# Changing a nanobody against a Bacteroidales DUF3408 protein

The starting design is a nanobody that sits against a largely helical surface of its target, a DUF3408 domain-containing protein from Bacteroidales (the sequence may be just one domain). All structures and binding effects here are model predictions, and experiments could show something different.

Target: MKTEPKATRSKTKKIKNSSDYREVFLTNTQASNRSHVYIDREIVDCIKRYLPIIAPGVSVSGYLSNIFKDHIQCHWNKIHELYINESVKPLKRM

Starting design: QVQLVESGGGLVRTGGSLRLSCAASGSTSGIRYFKWYRQAPGLQREWIATIPRYSPIDYASSVEGRFTGSRENEETVYLYLNNLEPEDTAVYYCEVGVGLDAESYWGQGTQVTVSS

A model of the two together, with the target as the first chain:
Amino acid sequence: MKTEPKATRSKTKKIKNSSDYREVFLTNTQASNRSHVYIDREIVDCIKRYLPIIAPGVSVSGYLSNIFKDHIQCHWNKIHELYINESVKPLKRM
Amino acid sequence: QVQLVESGGGLVRTGGSLRLSCAASGSTSGIRYFKWYRQAPGLQREWIATIPRYSPIDYASSVEGRFTGSRENEETVYLYLNNLEPEDTAVYYCEVGVGLDAESYWGQGTQVTVSS
């Protein structure tokens, strides 16, 4: 048990969680070959309010790309399962 | 740079339950997800569940409703195996993805044997 004057919480390891979010989502990513999609304005407006504050060097498009990359990487097995299951279904006639 | 140890396997009867653990050590600060797989003798490794850091848990359709994943902390996850059947007999493996490229690290596996 550590002395009270040093007062480090025994859980100082938990501080590292915030830097993991930055490493994954708040890195500056530049892509030269990009595509357009429509996203609800409310969502984009929300991002435009906070992103310049927490990560001034990261563009909205870069931030969204990081989020979508993380989603695809983490959920690939499920996405693949869904793809296989649907691709074998017969085409329905009206 | 990351080491994984699975544990909690064993012999159970049909209908029984087990809790598997996966504990990571080493350079664990960049862990993005834990995944569970299993491999029965003579078969290919089968994906079971993904426990991401920032999003909901995914389950393979074959185990959904019977198996439940949970995250204890940044370095340890569980897989609760319920209503076990002999077909669930396999070595269960844990994988972590670390860093931006989701570099893979694997454990040694833990044996689950379900008797009739």
């Amino acid at each position: 048990m550590k002395t009270e004057p040093k007062a480090t919480r025994s859980k100082t390891k938990k501080i590292k969680n915030s830097s993991d979010y930055r490493e994954v989502f708040l890195t500056n990513t530049q892509a030269s070959n990009r595509s357009h999609v429509y996203i609800d304005r409310e969502i984009v407006d929300c991002i435009k309010r906070y992103l310049p504050i927490i990560a001034p060097g990261v563009s909205v498009s870069g931030y969204l790309s990081n989020i979508f990359k993380d989603h695809i990487q983490c959920h690939w097995n499920k996405i693949h399962e869904l793809y296989i299951n649907e691709s074998v279904k017969p085409l329905k006639r009206m | 740079q990351v080491q994984l140890v699975e544990s909690g396997g064993g012999l159970v009867r049909t209908g029984g339950s087990l809790r598997l653990s996966c504990a990571a050590s080493g350079s664990t600060s960049g862990i993005r997800y834990f995944k569970w797989y299993r491999q029965a003798p003579g078969l290919q490794r089968e994906w079971i569940a993904t426990i991401p850091r920032y999003s909901p848990i995914d389950y393979a359709s074959s185990v959904e409703g019977r198996f439940t994943g949970s995250r204890e902390n940044e370095e340890t996850v569980y897989l609760y195996l319920n209503n076990l059947e002999p077909e669930d007999t396999a070595v269960y493996y844990c994988e972590v993805g670390v860093g931006l490229d989701a570099e893979s690290y694997w454990g040694q596996g833990t044996q689950v044997t379900v008797s009739s």

Residues are numbered sequentially along each chain, without an antibody numbering scheme.

The binder's CDR2 loop spans much of the site, with R53 and Y54 meeting the target between N17 and F25, and P52, S55, D58 and Y59 meeting it between C74 and K78. From CDR1, R32 forms a salt bridge with target D70, Y33 rests on target C74, and K35 hydrogen-bonds to target N77. Framework residues and CDR3 add further contacts. Each design is built on, and compared with, the current lead, which at first is the starting design.

## D58Q

Q: Binder D58, in CDR2, hydrogen-bonds to target H75 and lies against both H75 and K78. What does D58Q do?

A: The design is predicted to bind worse, and the change is dropped. Its placement on the target is uncertain, so new contacts cannot be described. Glutamine is longer than aspartate and uncharged, and may fit less well beside the histidine and lysine.

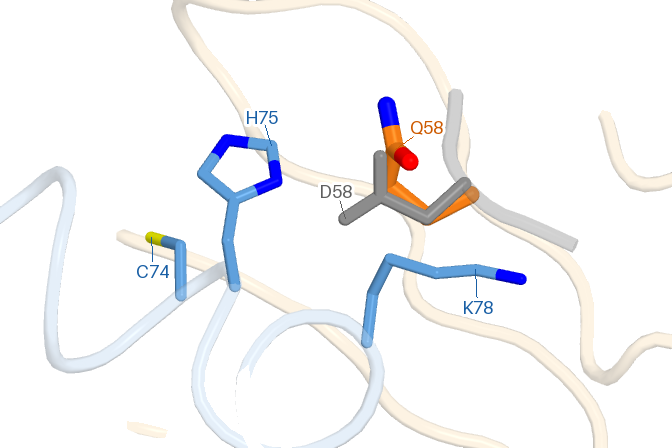
D58Q near C74, H75 and K78, with the old side chain in gray, the new one in orange and target residues in blue. Only one of the repeated predictions is pictured each time, with dashes for its possible hydrogen bonds; some don't hold up in repeat predictions, and the text doesn't count them.

## R53K and Y54F

Q: In CDR2, R53 hydrogen-bonds to target N17 and forms a salt bridge with target D20. Y54 lies against target Y21 and F25 and hydrogen-bonds to the Y21 backbone. How do R53K and Y54F fare together?

A: Predicted affinity increases, and this design becomes the current lead. K53 keeps the salt bridge but gives up N17. F54, lacking a hydroxyl, loses the backbone bond and nestles among target D20, Y21, V24 and F25. The lost hydrogen bonds appear dispensable, though this design cannot show which change brings the gain.

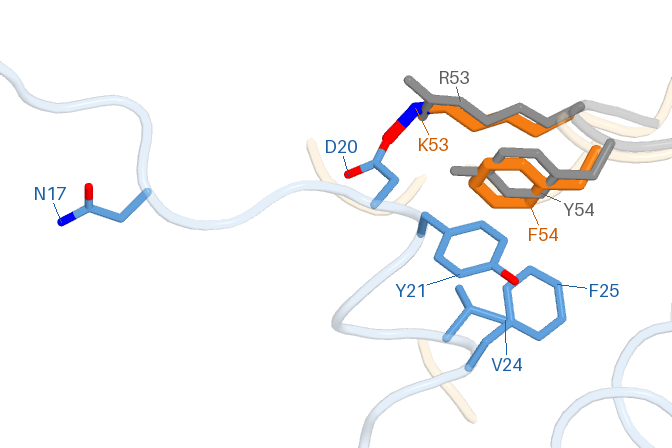
R53K and Y54F with target N17, D20, Y21, V24 and F25.

## D58E and D101F

Q: Binder D58 bonds to target H75 and contacts K78, while D101 in CDR3 only grazes target Q73. What follows from D58E with D101F?

A: The pair is predicted to diminish binding sharply and is discarded. No reliable binding arrangement emerges. Glutamate keeps the charge at 58, so either its extra length matters or the bulky F101 causes trouble, or both.

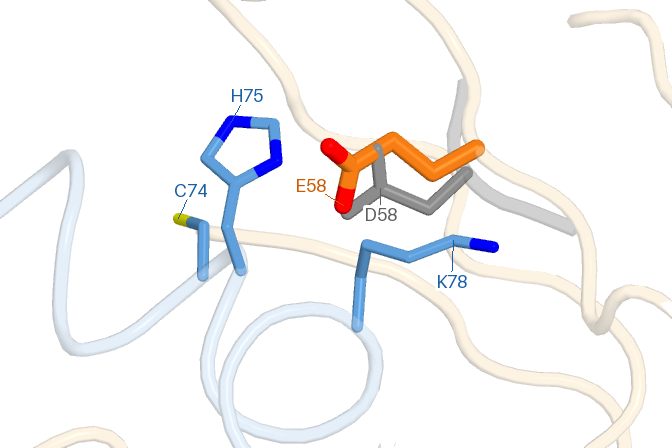
D58E beside target C74, H75 and K78.

## T50Y

Q: T50, in CDR2, makes only light contact with target C74 and N77. What happens with T50Y?

A: The predicted effect is strongly negative, so the current lead stays. The model cannot place this binder with confidence. A likely explanation is that the space beside C74 is too tight for an aromatic ring.

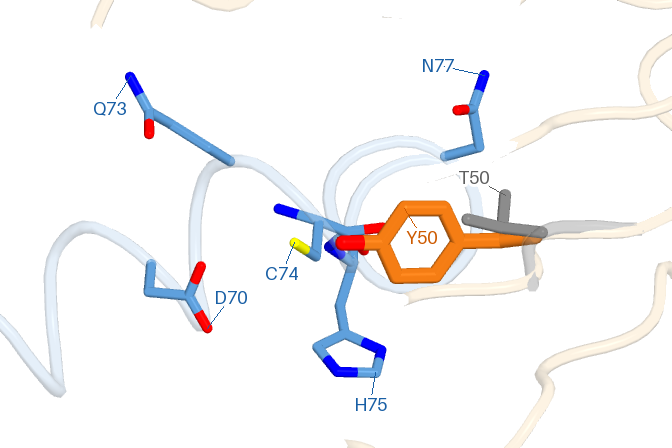
T50Y, laid onto the earlier design's pose, with target D70, Q73, C74, H75 and N77.

## Y59R

Q: Y59, in CDR2, hydrogen-bonds through its backbone to target K78. Does Y59R matter?

A: It is predicted to be neutral and is not kept. R59 makes the same backbone bond. Because that contact belongs to the main chain, the side chain probably has little say in it.

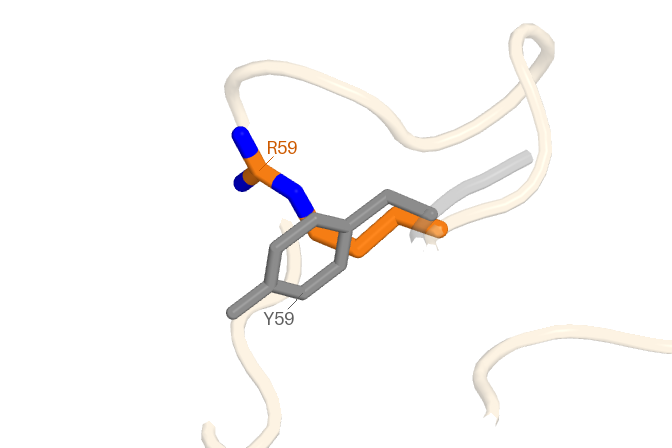
Y59R, with no target residue close enough to be drawn.

## Y33F and D58Y

Q: Y33 in CDR1 rests on target C74, and binder D58 meets target H75 and K78. What is the result of Y33F plus D58Y?

A: This design is predicted to bind far worse and is set aside. Its position on the target is unresolved. Trading a small acid for a large ring at 58 is the more drastic change, but loss of the Y33 hydroxyl could also contribute.

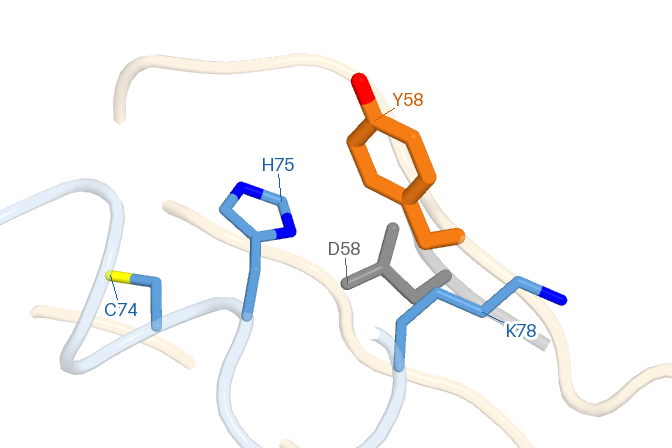
D58Y alongside target C74, H75 and K78.

## D58M

Q: Binder D58 offers target H75 a hydrogen bond and lies against K78. How does methionine do in its place?

A: D58M is predicted to be deleterious, so aspartate stays. M58 still leans on H75, but the hydrogen bond and the K78 contact are gone. Binder K35 gains a bond to the backbone of target Q73, which apparently does not compensate. A long nonpolar side chain seems a poor substitute at this polar spot.

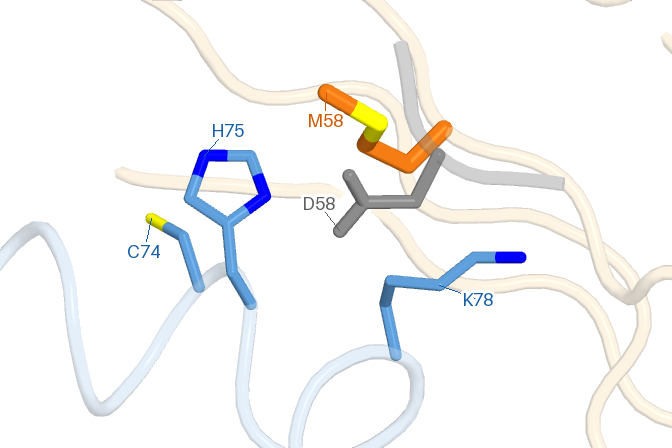
D58M with target C74, H75 and K78.

## D58A and D101I

Q: Binder D58 engages target H75 and K78, and binder D101 skims target Q73. What if they become D58A and D101I?

A: Predicted affinity decreases, and neither change is kept. A58 hardly reaches H75 or K78, and I101 stays in faint contact with Q73. The lost interactions at 58 are a plausible cause, although the changes are not separated.

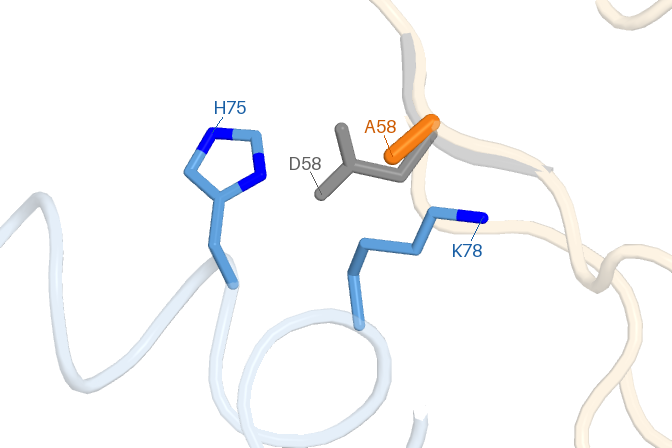
D58A near target H75 and K78, with the old binder laid onto the new pose.

## T50V and P56G

Q: In CDR2, T50 brushes target C74 and N77, and P56 brushes target H75. What do T50V and P56G do together?

A: They are predicted to boost binding, and both enter the current lead. V50 lightly contacts C74 and H75, and G56 remains at the fringe of H75, so the contacts do not explain the gain. Valine keeps threonine's compact shape while removing its hydroxyl, and glycine may let the loop relax. Either could help.

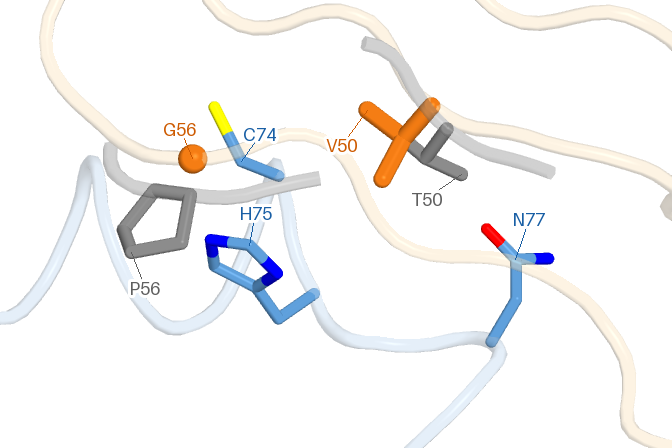
T50V and P56G with target C74, H75 and N77.

## F54Y

Q: Binder F54 sits among target D20, Y21, V24 and F25. What happens when F54Y restores the original tyrosine?

A: Predicted affinity is about the same, and F54 stays. Y54 regains the bond to the Y21 backbone and lies against Y21 and F25, but loses close contact with D20 and V24. Binder K53 also stops resting against D20. Either ring seems to serve, which hints that R53K mattered in the earlier pair, though the surrounding sequence has since changed.

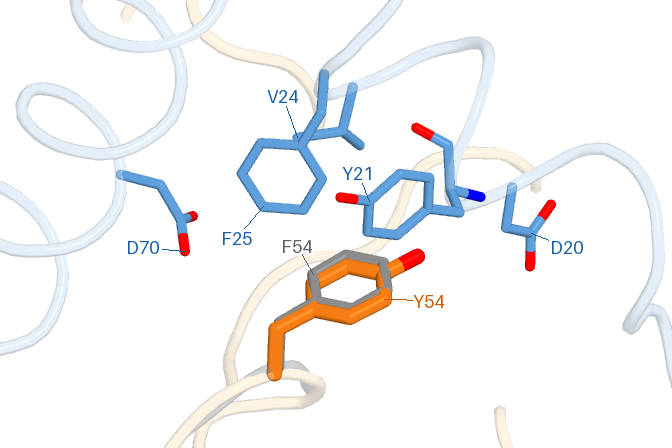
F54Y with target D20, Y21, V24, F25 and D70, the old binder laid onto the new pose.

## P52E

Q: P52, in CDR2, presses against target C74. How does P52E fare?

A: It is predicted to be highly deleterious and is dropped. The model finds no dependable way to seat this binder. Glutamate probably forces a larger, charged group into a snug, mostly nonpolar contact.

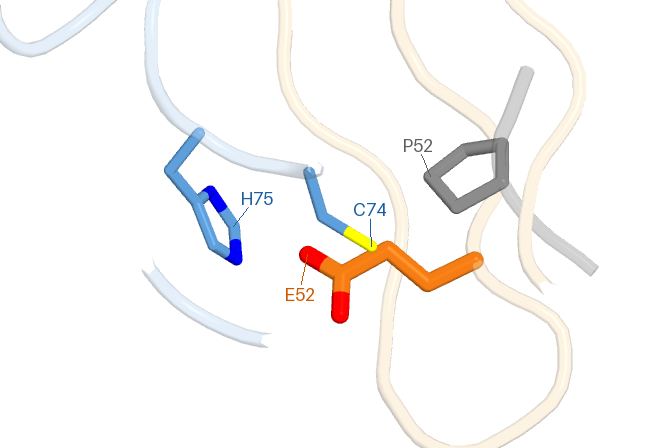
P52E next to target C74 and H75.

## R32L and F54P

Q: R32 in CDR1 lies on target V24, forms a salt bridge with D70 and hydrogen-bonds to Q73. Binder F54 covers target D20, Y21, V24 and F25. What comes of R32L with F54P?

A: Predicted affinity decreases steeply, leaving the current lead in place. No trustworthy complex is obtained. Leucine cannot make arginine's polar interactions, and proline removes the aromatic ring while constraining the backbone. Either loss might be enough.

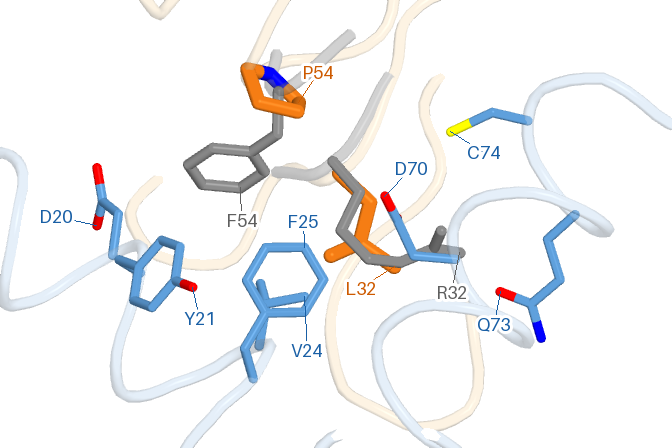
R32L and F54P, laid onto the earlier design's pose, with target D20, Y21, V24, F25, D70, Q73 and C74.

## S29G and D58T

Q: S29 in CDR1 grazes target D20, and in the current lead binder D58 only brushes target H75 and K78. What is the effect of S29G and D58T?

A: The predicted effect is negative, and both are discarded. G29 still grazes D20, while T58 hydrogen-bonds to H75, so the contacts offer no clear cause. Threonine's branched shape, the lost charge or a looser CDR1 might be responsible.

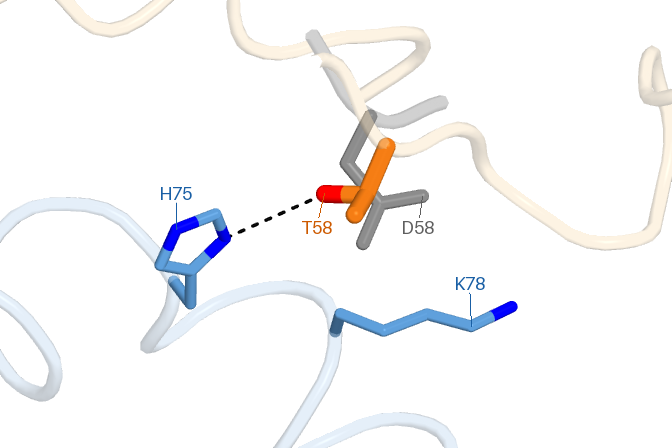
D58T beside target H75 and K78.

## R32Y

Q: Binder R32 contacts target V24, pairs with the charge of D70 and hydrogen-bonds to Q73. What does R32Y do alone?

A: The design is predicted to bind worse, so arginine stays. Y32 lies against target V24, D70, Q73 and C74 and keeps a hydrogen bond to Q73, but the salt bridge is gone. Broader contact apparently cannot replace the charge pairing with D70.

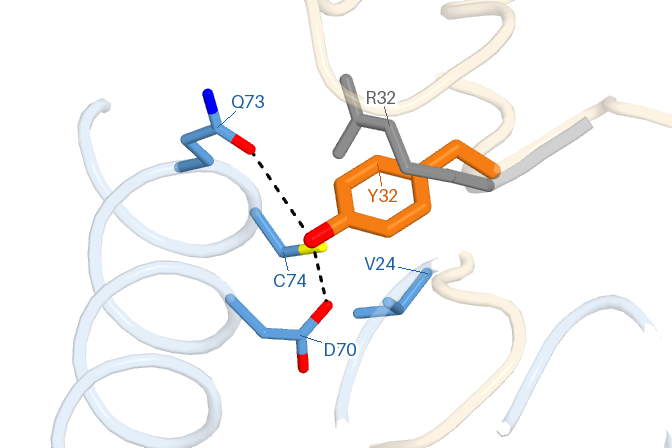
R32Y with target V24, D70, Q73 and C74, the old binder laid onto the new pose.

## G30V

Q: G30, in CDR1, has no side chain and scarcely meets target D20. What does G30V bring?

A: The change is predicted to be beneficial and joins the current lead. V30 settles against target D20, E23 and V24, although binder L100 loses its backbone bond to target Q73. Valine probably fills unused space along the helix, meeting V24 and the carbon portions of the acidic side chains.

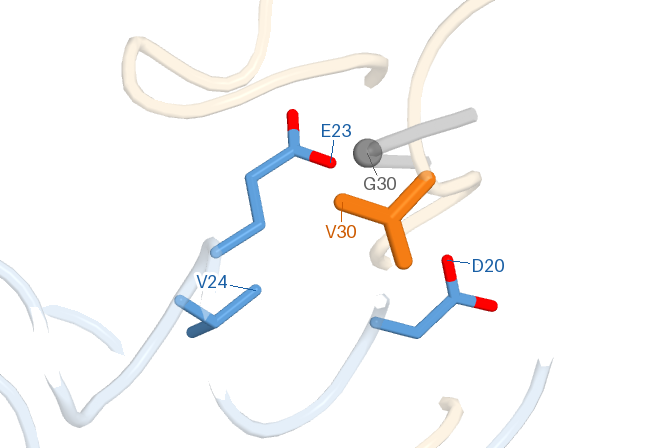
G30V with target D20, E23 and V24.

## D58N and G99K

Q: Binder D58 now lies against target K78, and G99 in CDR3 just reaches target E23. How do D58N and G99K fare?

A: The predicted effect is neutral, and neither is carried forward. N58 hydrogen-bonds to target H75, while K99 finds no stable partner. Binder S29 and the V30 backbone gain bonds to target E23, and binder L100 meets target N66, but binder K35 stops resting against target N77. Asparagine's close match to aspartate in shape may make it tolerable, though the paired changes could be offsetting each other.

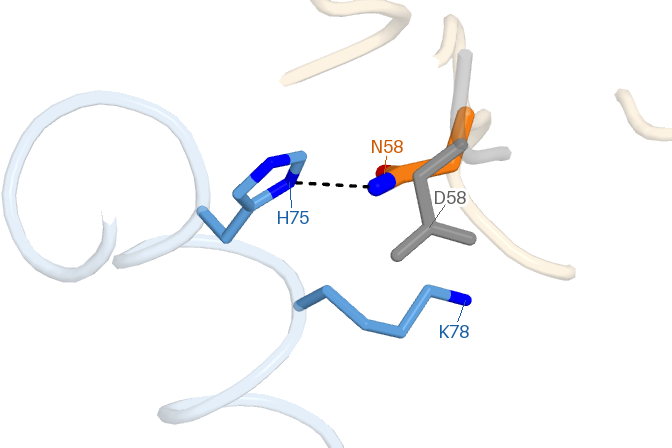
D58N near target H75 and K78.

## P52A

Q: Binder P52 rests on target C74. What happens with P52A?

A: The design is predicted to bind about as well, and proline stays. A52 keeps the C74 contact, and binder S55 gains a backbone hydrogen bond and closer contact with target H75. Taken with P52E, this suggests that a small nonpolar side chain matters more than proline's ring.

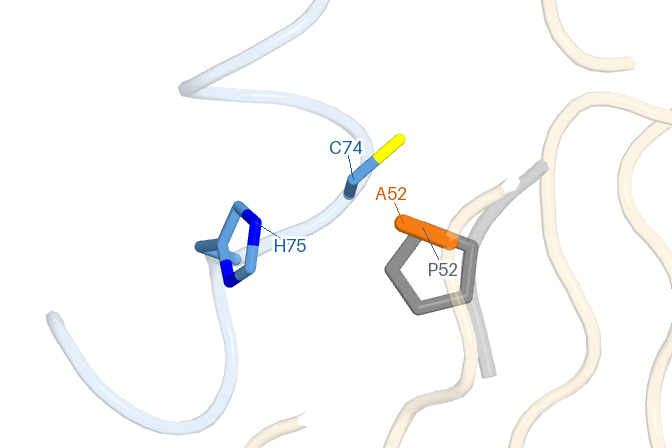
P52A next to target C74 and H75.

## The overall best design

The best design carries G30V, T50V, R53K, Y54F and P56G. It is predicted to bind far better than the starting design, and its interface is modelled with confidence.

Final design: QVQLVESGGGLVRTGGSLRLSCAASGSTSVIRYFKWYRQAPGLQREWIAVIPKFSGIDYASSVEGRFTGSRENEETVYLYLNNLEPEDTAVYYCEVGVGLDAESYWGQGTQVTVSS

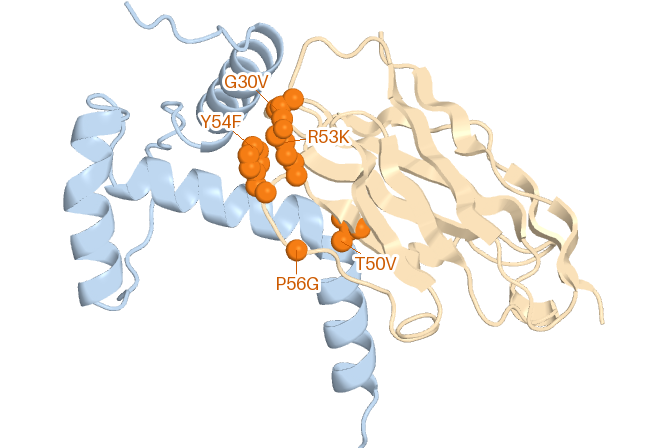
The whole final complex, with the target in pale blue, the binder in pale orange and the side chains that differ from the start as orange spheres.

## What this target wants from a binder

Around target D20 to F25, the predictions favor nonpolar cover: valine at binder position 30 and an aromatic ring, phenylalanine or tyrosine, at 54. They also favor positive charges facing the target's acids, with binder K53 at D20 and binder R32 at D70.

Near target C74, compact side chains are favored: proline or alanine at binder position 52, and valine at 50, whose predicted benefit is seen only together with G56. Beside target H75 and K78, aspartate is the best-supported choice at binder position 58, with asparagine a possible alternative.

In the final model, binder Y33, K35, W47, S55, the Y59 backbone and S61 hold the target's Q73 to E81 stretch, and binder D101 forms a salt bridge with target K69. Most of these are not changed in isolation, so their needs are less certain, though position 59 accepts arginine. Binder E74 sits near the like charge of target D20, a possible weakness that remains untested.

The predictions argue against a large ring at binder position 50, glutamate at 52, longer side chains at 58, and giving up the positive charge at 32.